The starting design, a 121-residue nanobody, lay along the C-terminal helix of an AAA family ATPase from Hyphomicrobiales. All structures and binding effects described here were computed, not measured.

Target: MPVIAAFNSKGGSTKSTALLVLADSLARQNASVTVIDTDPQRSIANWREQATTSTIEVIEQTSSTGIHKAIKDASAKSAFVFVDMAGFTSDMRTPVVSRADLMIIPMQPSPEDARKAADSFALITSDEETLGRTVDKRILWSRTVPNMISRVERKIMAEIQGNDVPSFTTHLHERSAYKAMMLEGVPLAELNRDEYNGVDKAITNADLLAAELVEYIINKQEKAA

Starting nanobody: QVQLVESGGGSVQAGGSLRLSCAASGVDGDILMMGWFRQAPGKQREFVAAIGGKGRATYYADSVKGRFTITRDNAKNTMYLQMDSLKPEDTAVYYCNAIVKSSSGRLRTYWGQGTQVTVSS

Co-folded model of the target and the binder:
């Protein structure tokens, strides 16, 4: 089954939130989903402990020697396997890079994230050289405002695209519901709509992004077969 | 509205064969993937096999590799699971599913009603 990893050089909440939003969208659509949480911060594992109604299986794997087996076992059980990459050492990254069908790189179109994107691409390139294998990579533009991409943001996006890394057309928008999901420890659709605005728009954004992701991976695998 | 209808379940002795079918109808959009899951009494549902919407990419659980074969007839929107060398451990209700990208661009996973497979020692 497809193995999808999320990575950026700094790690952090944007990466884990984006991955969880995608995993939650697929689980809400009744797909079987496993998330392998390799982040010492345990963001997704902590979320899952509170989100008792979720059907997402979360496996914590902080040992580099266990990552290969964890991915293999998850691929045999679930329709989708997500890996939250937080390892900045090569021994934590290379097991994931060797098994991933796609690496998503969530980033904002900001000057800070543009600098970090170059670091992220360099780390992945180093891992590819060590492994003798290329891995499919795609940028996920994150925390953008719908229909309001500034001139500065467009320029940054164009500069990053010059690194020959394609991006998803669907952005993960800046929505308080995604942060609230992490804070409250619940699936997105279970957020209290009296407390949080825009939950339905967040669901629509997440579901459209998940659809683009799934269609891309399956079509790619169909072509390779 | 999408409907998935399983058929071909039944009882066989160990070492026997069965062929399951899952016919999809009412699809508004593209079937991206179809698959089989199974659930034995008192156990969690587990993955068995899957096939891409064009019928080329196939996936198998380790417990069934080499014994089960998934195929698809794209003209009929029908998926088949040939189950050979059946073991008592294969006894379960088998569910087909499909991941569909609707014409609105949304994903939806649909499940069939299940078909019983019983393998006697």
């Amino acid at each position: 089954m497809p193995v999808i990893a999320a990575f950026n050089s700094k790690g952090g909440s944007t990466k884990s939130t984006a991955l969880l939003v995608l995993a939650d969208s697929l689980a809400r659509q009744n797909a079987s989903v496993t998330v392998i949480d390799t982040d010492p911060q345990r963001s997704i594992a902590n979320w899952r402990e509170q989100a008792t109604t979720s059907t997402i299986e979360v496996i914590e794997q902080t040992s580099s020697t266990g990552i290969h087996k964890a991915i293999k076992d998850a691929s045999a059980k679930s329709a989708f396997v997500f890996v939250d990459m937080a390892g900045f050492t090569s021994d934590m990254r290379t097991p994931v890079v060797s098994r991933a069908d796609l690496m998503i790189i969530p980033m904002q179109p900001s000057p800070e994230d543009a600098r970090k994107a170059a670091d992220s691409f360099a780390l992945i390139t180093s891992d590819e050289e060590t492994l003798g294998r290329t891995v499919d990579k795609r940028i996920l533009w994150s925390r953008t405002v719908p229909n309001m991409i500034s001139r500065v943001e467009r320029k940054i996006m164009a500069e990053i695209q010059g690194n020959d890394v394609p991006s998803f057309t669907t952005h993960l928008h800046e929505r308080s519901a995604y942060k609230a999901m992490m804070l409250e420890g619940v699936p997105l659709a279970e957020l209290n709509r009296d407390e949080y605005n825009g939950v339905d728009k967040a669901i629509t954004n997440a579901d459209l992004l998940a659809a683009e992701l799934v269609e891309y991976i399956i079509n790619k695998q169909e072509k390779a077969a | 509205q999408v409907q998935l209808v399983e058929s071909g379940g039944g009882s066989v002795q160990a070492g026997g064969s069965l062929r399951l079918s899952c016919a999809a109808s009412g699809v508004d959009g593209d079937i991206l993937m179809m698959g089989w899951f199974r659930q034995a009494p008192g156990k969690q549902r587990e993955f068995v096999a899957a096939i891409g919407g064009k019928g080329r990419a196939t996936y198998y659980a380790d417990s069934v590799k080499g014994r089960f074969t998934i195929t698809r007839d794209n003209a009929k929107n029908t998926m088949y699971l040939q189950m050979d060398s059946l073991k008592p451990e294969d006894t379960a209700v088998y569910y087909c599913n499909a991941i569909v990208k609707s014409s609105s661009g949304r994903l939806r996973t649909y499940w069939g009603q299940g078909t019983q497979v019983t393998v006697s020692s």

Numbering is sequential along each chain, with no antibody scheme. CDR2 hydrogen-bonded to target Glu222, CDR1 covered Glu215 and Ile218, and CDR3 reached from that helix to target Gln29 and Asn30. Framework residues met target Met1, Ser32 and Ala76. Each mutant was compared with the parent, the best design so far. Mutated residues are always the nanobody's, and their partners the target's.

The first mutant combined Leu32 to Thr with Lys54 to Glu. Leu32 had rested against Glu215, while Lys54 had packed on Glu222 and bonded to it through the backbone. Predicted affinity fell sharply, and no reliable pose emerged. A new carboxylate near Glu222 may have been repelled, but the two effects could not be separated.

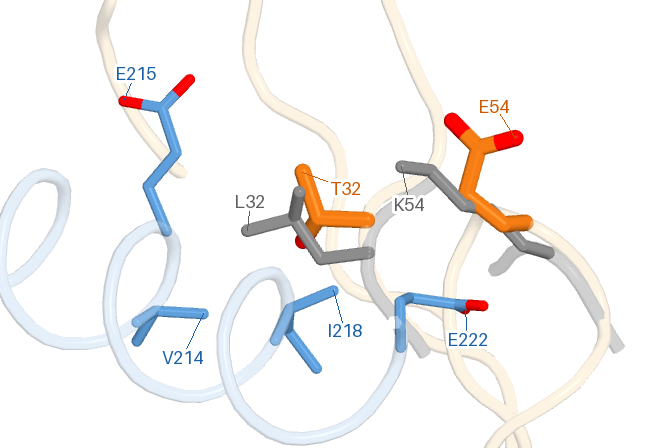
Leu32 to Thr and Lys54 to Glu near target Glu215, Ile218 and Glu222, with old side chains gray, new ones orange and target residues blue. Here and below, any dashes link polar atoms that lie close in one sampled model; the text counts only contacts that most of the models share.

Leu32 to Phe altered only the contact with Glu215. Modelled binding came out far weaker than the parent's, with no convincing placement. A rigid ring probably fitted poorly where leucine had met the helix.

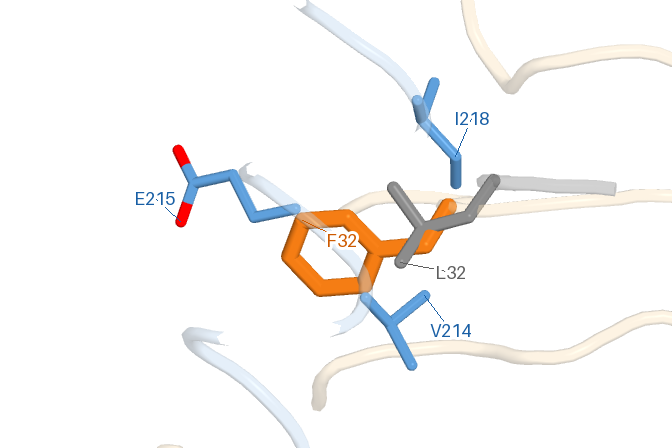
Leu32 to Phe, with target Val214, Glu215 and Ile218.

Asp30 to Glu came with Ile99 to Met. Asp30 had sat near the like-charged Glu215, and Ile99 against Phe80. The prediction flagged a large affinity gain, and this mutant became the parent. Glu30 remained near Glu215, whereas Met99 reached both Phe80 and Val214. The flexible methionine plausibly filled that hydrophobic patch better, though neither mutation was tested alone.

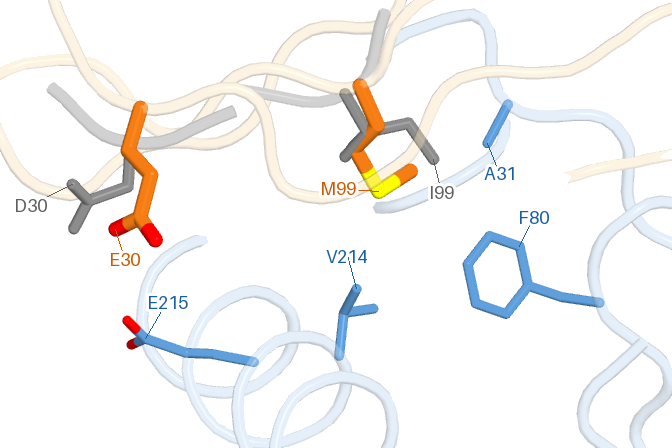
Ile99 to Met and Asp30 to Glu, with target Phe80, Val214 and Glu215.

Arg106 to Gln was paired with Thr109 to Met. Arg106 had a hydrogen bond to Thr204 and a salt bridge to Asp207, and the Thr109 backbone bonded to Gln29 and Asn30. The modelled complex appeared much less stable. Gln106 made no lasting contact, and Met109 leaned on Gln29, Asn30 and Ala31 without the backbone bonds. Either set of lost polar contacts could have been responsible.

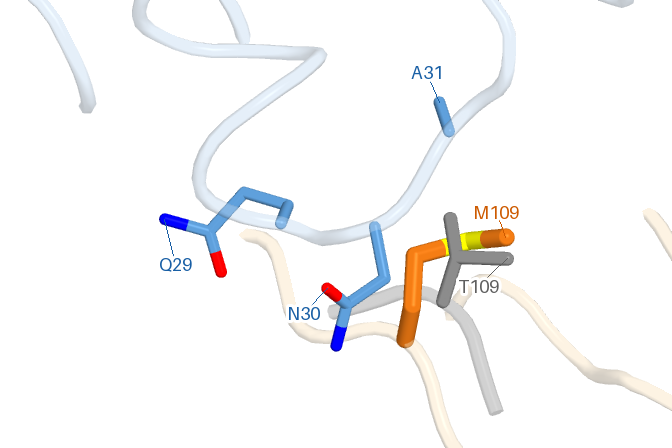
Thr109 to Met, with target Gln29, Asn30 and Ala31.

Next came Met33 to Tyr with Leu107 to Val. Met33 had touched Met1 and Ile218; Leu107 had covered Ala211 and Val214, with a backbone bond to Gln29. Affinity was predicted to increase, and both mutations were kept. Tyr33 packed on Met1 and Phe80, while Val107 retained only Ala211, and Leu32 slipped off Glu215. Aromatic packing against Phe80 may have outweighed those losses, but the credit belonged to the pair.

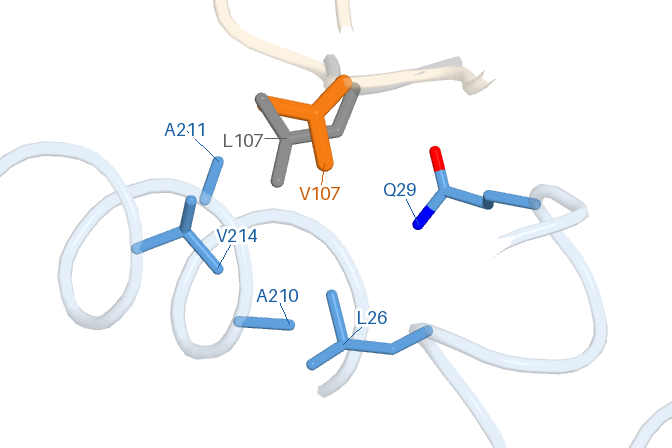
Leu107 to Val, with target Gln29, Ala211 and Val214.

Gly52 to Arg put a long, charged side chain where glycine had only grazed Glu222. Computed binding came out much weaker, without a dependable pose. Despite the complementary charge, there was probably too little room.

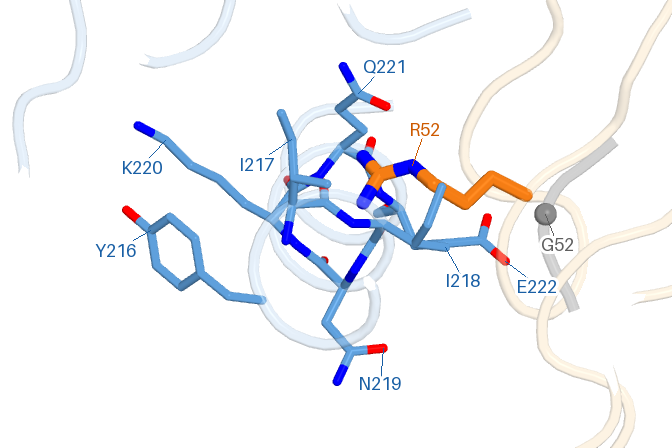
Gly52 to Arg, overlaid on the parent's pose, with target residues Tyr216 through Glu222.

Gly52 to Leu tried a hydrophobic side chain at the same spot beside Glu222. The model signalled a large affinity loss. Leu52 packed on Ile218, Gln221 and Glu222, but nanobody Ala57 lost its packing on the latter two. Both substitutions suggested that CDR2 needed glycine here to lie close to the helix.

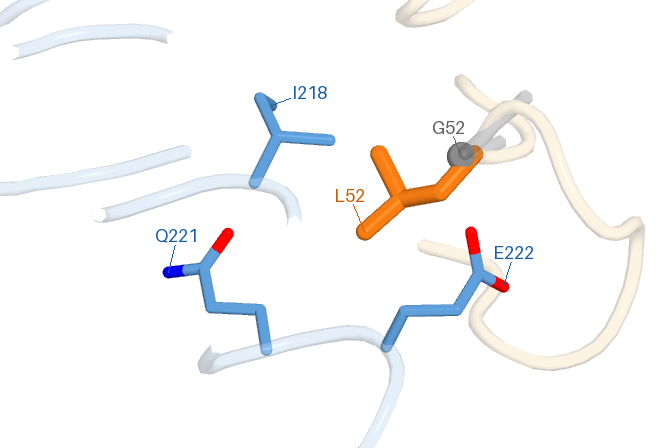
Gly52 to Leu, with target Ile218, Gln221 and Glu222.

Gly105 to Arg changed a CDR3 residue that had brushed Leu208 and Ala211. The predicted complex looked more stable, making this the new parent. Arg105 itself still scarcely met the target. Its neighbour Arg106 traded its bonds to Thr204 and Asp207 for packing on Leu208, and Leu32 regained Glu215. The contacts gave no clear explanation, though the loop's conformational preferences may have shifted.

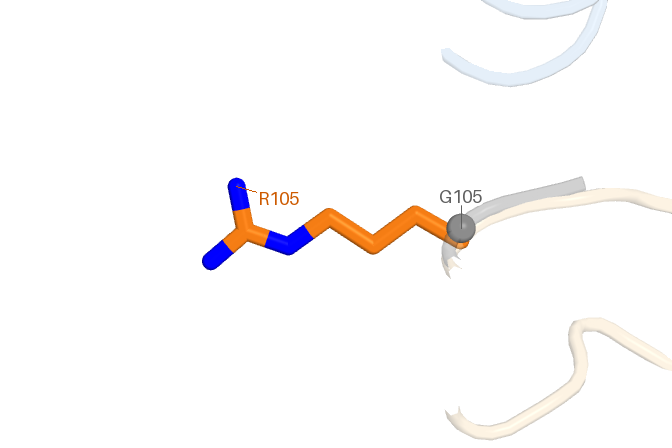
Gly105 to Arg, with no target residue near enough to be drawn.

Lys101 to Gly removed a side chain that had lain against Glu215 and formed a salt bridge with it. Expected affinity dropped steeply. Gly101 hardly reached Glu215, and although nanobody Glu30 no longer sat near that like charge, the relief apparently could not replace the lysine's packing and positive charge.

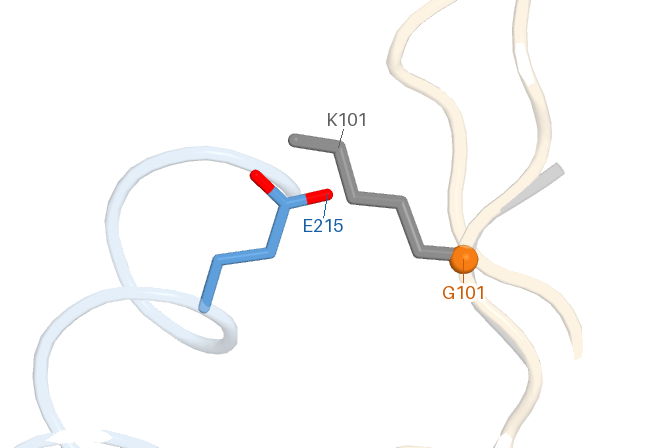
Lys101 to Gly, with target Glu215.

Leu32 to His was combined with Ala57 to Asn. Leu32 now packed on Glu215 and Ile218, and Ala57 lay against Glu222, bonding through its backbone. Binding was computed to be far weaker, and the pose was uncertain. Every mutant replacing Leu32 had fared badly, suggesting a need for leucine's shape, although Asn57 could also have crowded Glu222.

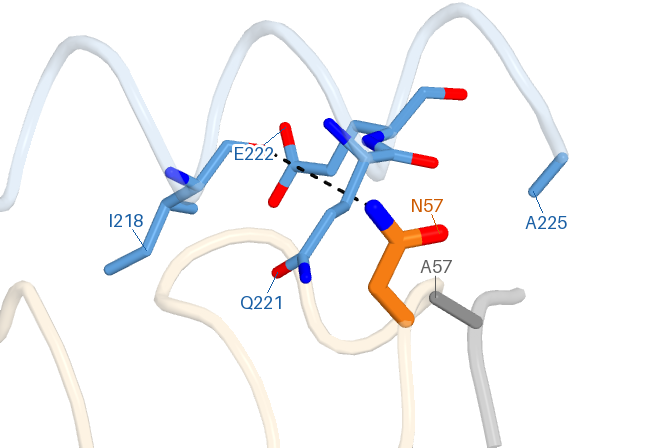
Ala57 to Asn, with target Ile218, Gln221, Glu222 and Ala225.

Arg56 to Met accompanied Thr109 to Ile. Arg56 had hydrogen-bonded to Glu222, while Thr109 had paired backbones with Gln29 and packed on Asn30 and Ala31. The prediction pointed to a severe affinity loss and gave no trustworthy pose. Two polar anchors had changed at once, so this mutant alone could not apportion the blame.

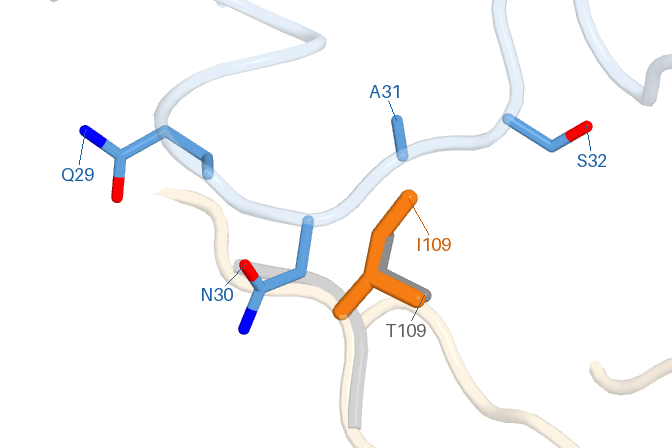
Thr109 to Ile, overlaid on the parent's pose, with target Gln29, Asn30, Ala31 and Ser32.

Arg106 to Val shortened a residue that now packed only on Leu208. The modelled complex appeared about as stable as the parent, which was retained. Val106 touched Asp207 instead. With its salt bridge already gone, the arginine probably had little left to lose.

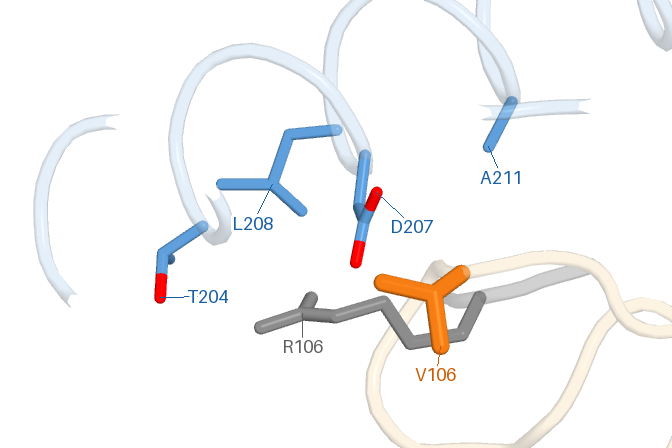
Arg106 to Val, with target Thr204, Asp207, Leu208 and Ala211.

Thr109 to Ile was then made alone, at the contact with Gln29, Asn30 and Ala31. Predicted affinity decreased greatly, with no settled pose, so this mutation could by itself account for the result with Met56. Isoleucine, like methionine, is larger than threonine and lacks its hydroxyl; either difference might have upset the close backbone pairing.

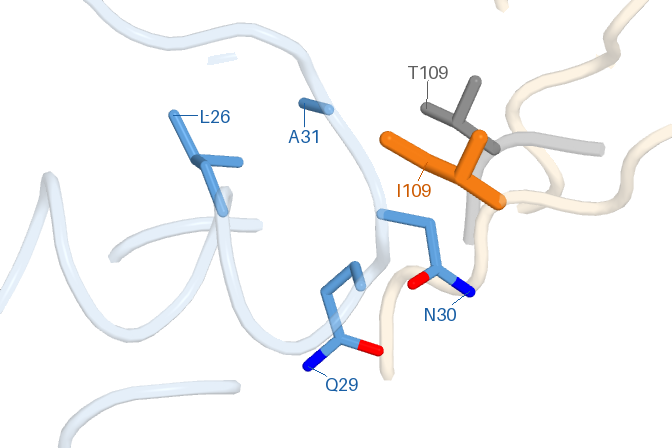
Thr109 to Ile, with target Leu26, Gln29, Asn30 and Ala31.

Gly55 to Lys came with Arg108 to Asn. Gly55 had a backbone bond to Glu222, and Arg108 had only skimmed Arg28, Gln29 and Asn30. Modelled binding was much weaker, and the nanobody could not be placed reliably. Losing glycine may have strained the CDR2 turn, but a contribution from Asn108 could not be excluded.

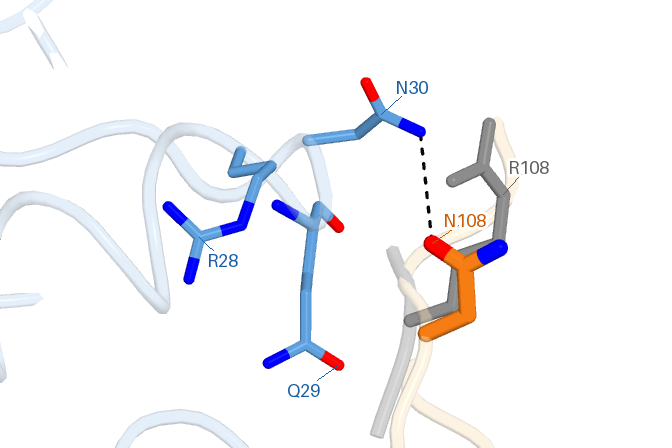
Arg108 to Asn, with target Arg28, Gln29 and Asn30.

The best design carried Asp30 to Glu, Met33 to Tyr, Ile99 to Met, Gly105 to Arg and Leu107 to Val. It was predicted to bind far better than the start, with a confidently modelled interface.

Final nanobody: QVQLVESGGGSVQAGGSLRLSCAASGVDGEILYMGWFRQAPGKQREFVAAIGGKGRATYYADSVKGRFTITRDNAKNTMYLQMDSLKPEDTAVYYCNAMVKSSSRRVRTYWGQGTQVTVSS

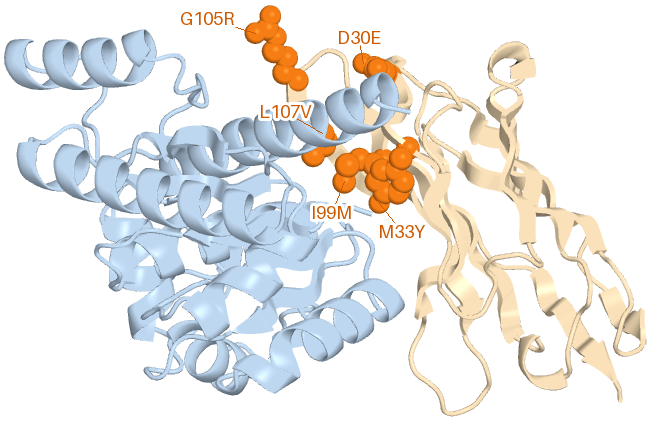
The final complex, with the target pale blue, the nanobody pale orange and the side chains that differ from the start as orange spheres.

For this target, the predictions favored a compact CDR2 whose backbone, from Gly53 to Ala57, hydrogen-bonded to target Glu222, with glycine at 52 and possibly 55. They favored a positive partner for target Glu215, supplied by Lys101, and leucine at 32 against Glu215 and Ile218. The target's hydrophobic patch of Met1, Phe80, Val214 and Ile218 suited aromatic and flexible nonpolar side chains, here Tyr33 and Met99. The target's Gln29 to Ala31 stretch favored a small polar residue, Thr109, pairing backbone to backbone. Nanobody position 105 did better with arginine, for unclear reasons, after which 106 tolerated valine. The changes to avoid were bulk at 52, a ring at 32, larger hydrophobic residues at 109 and loss of the lysine at 101.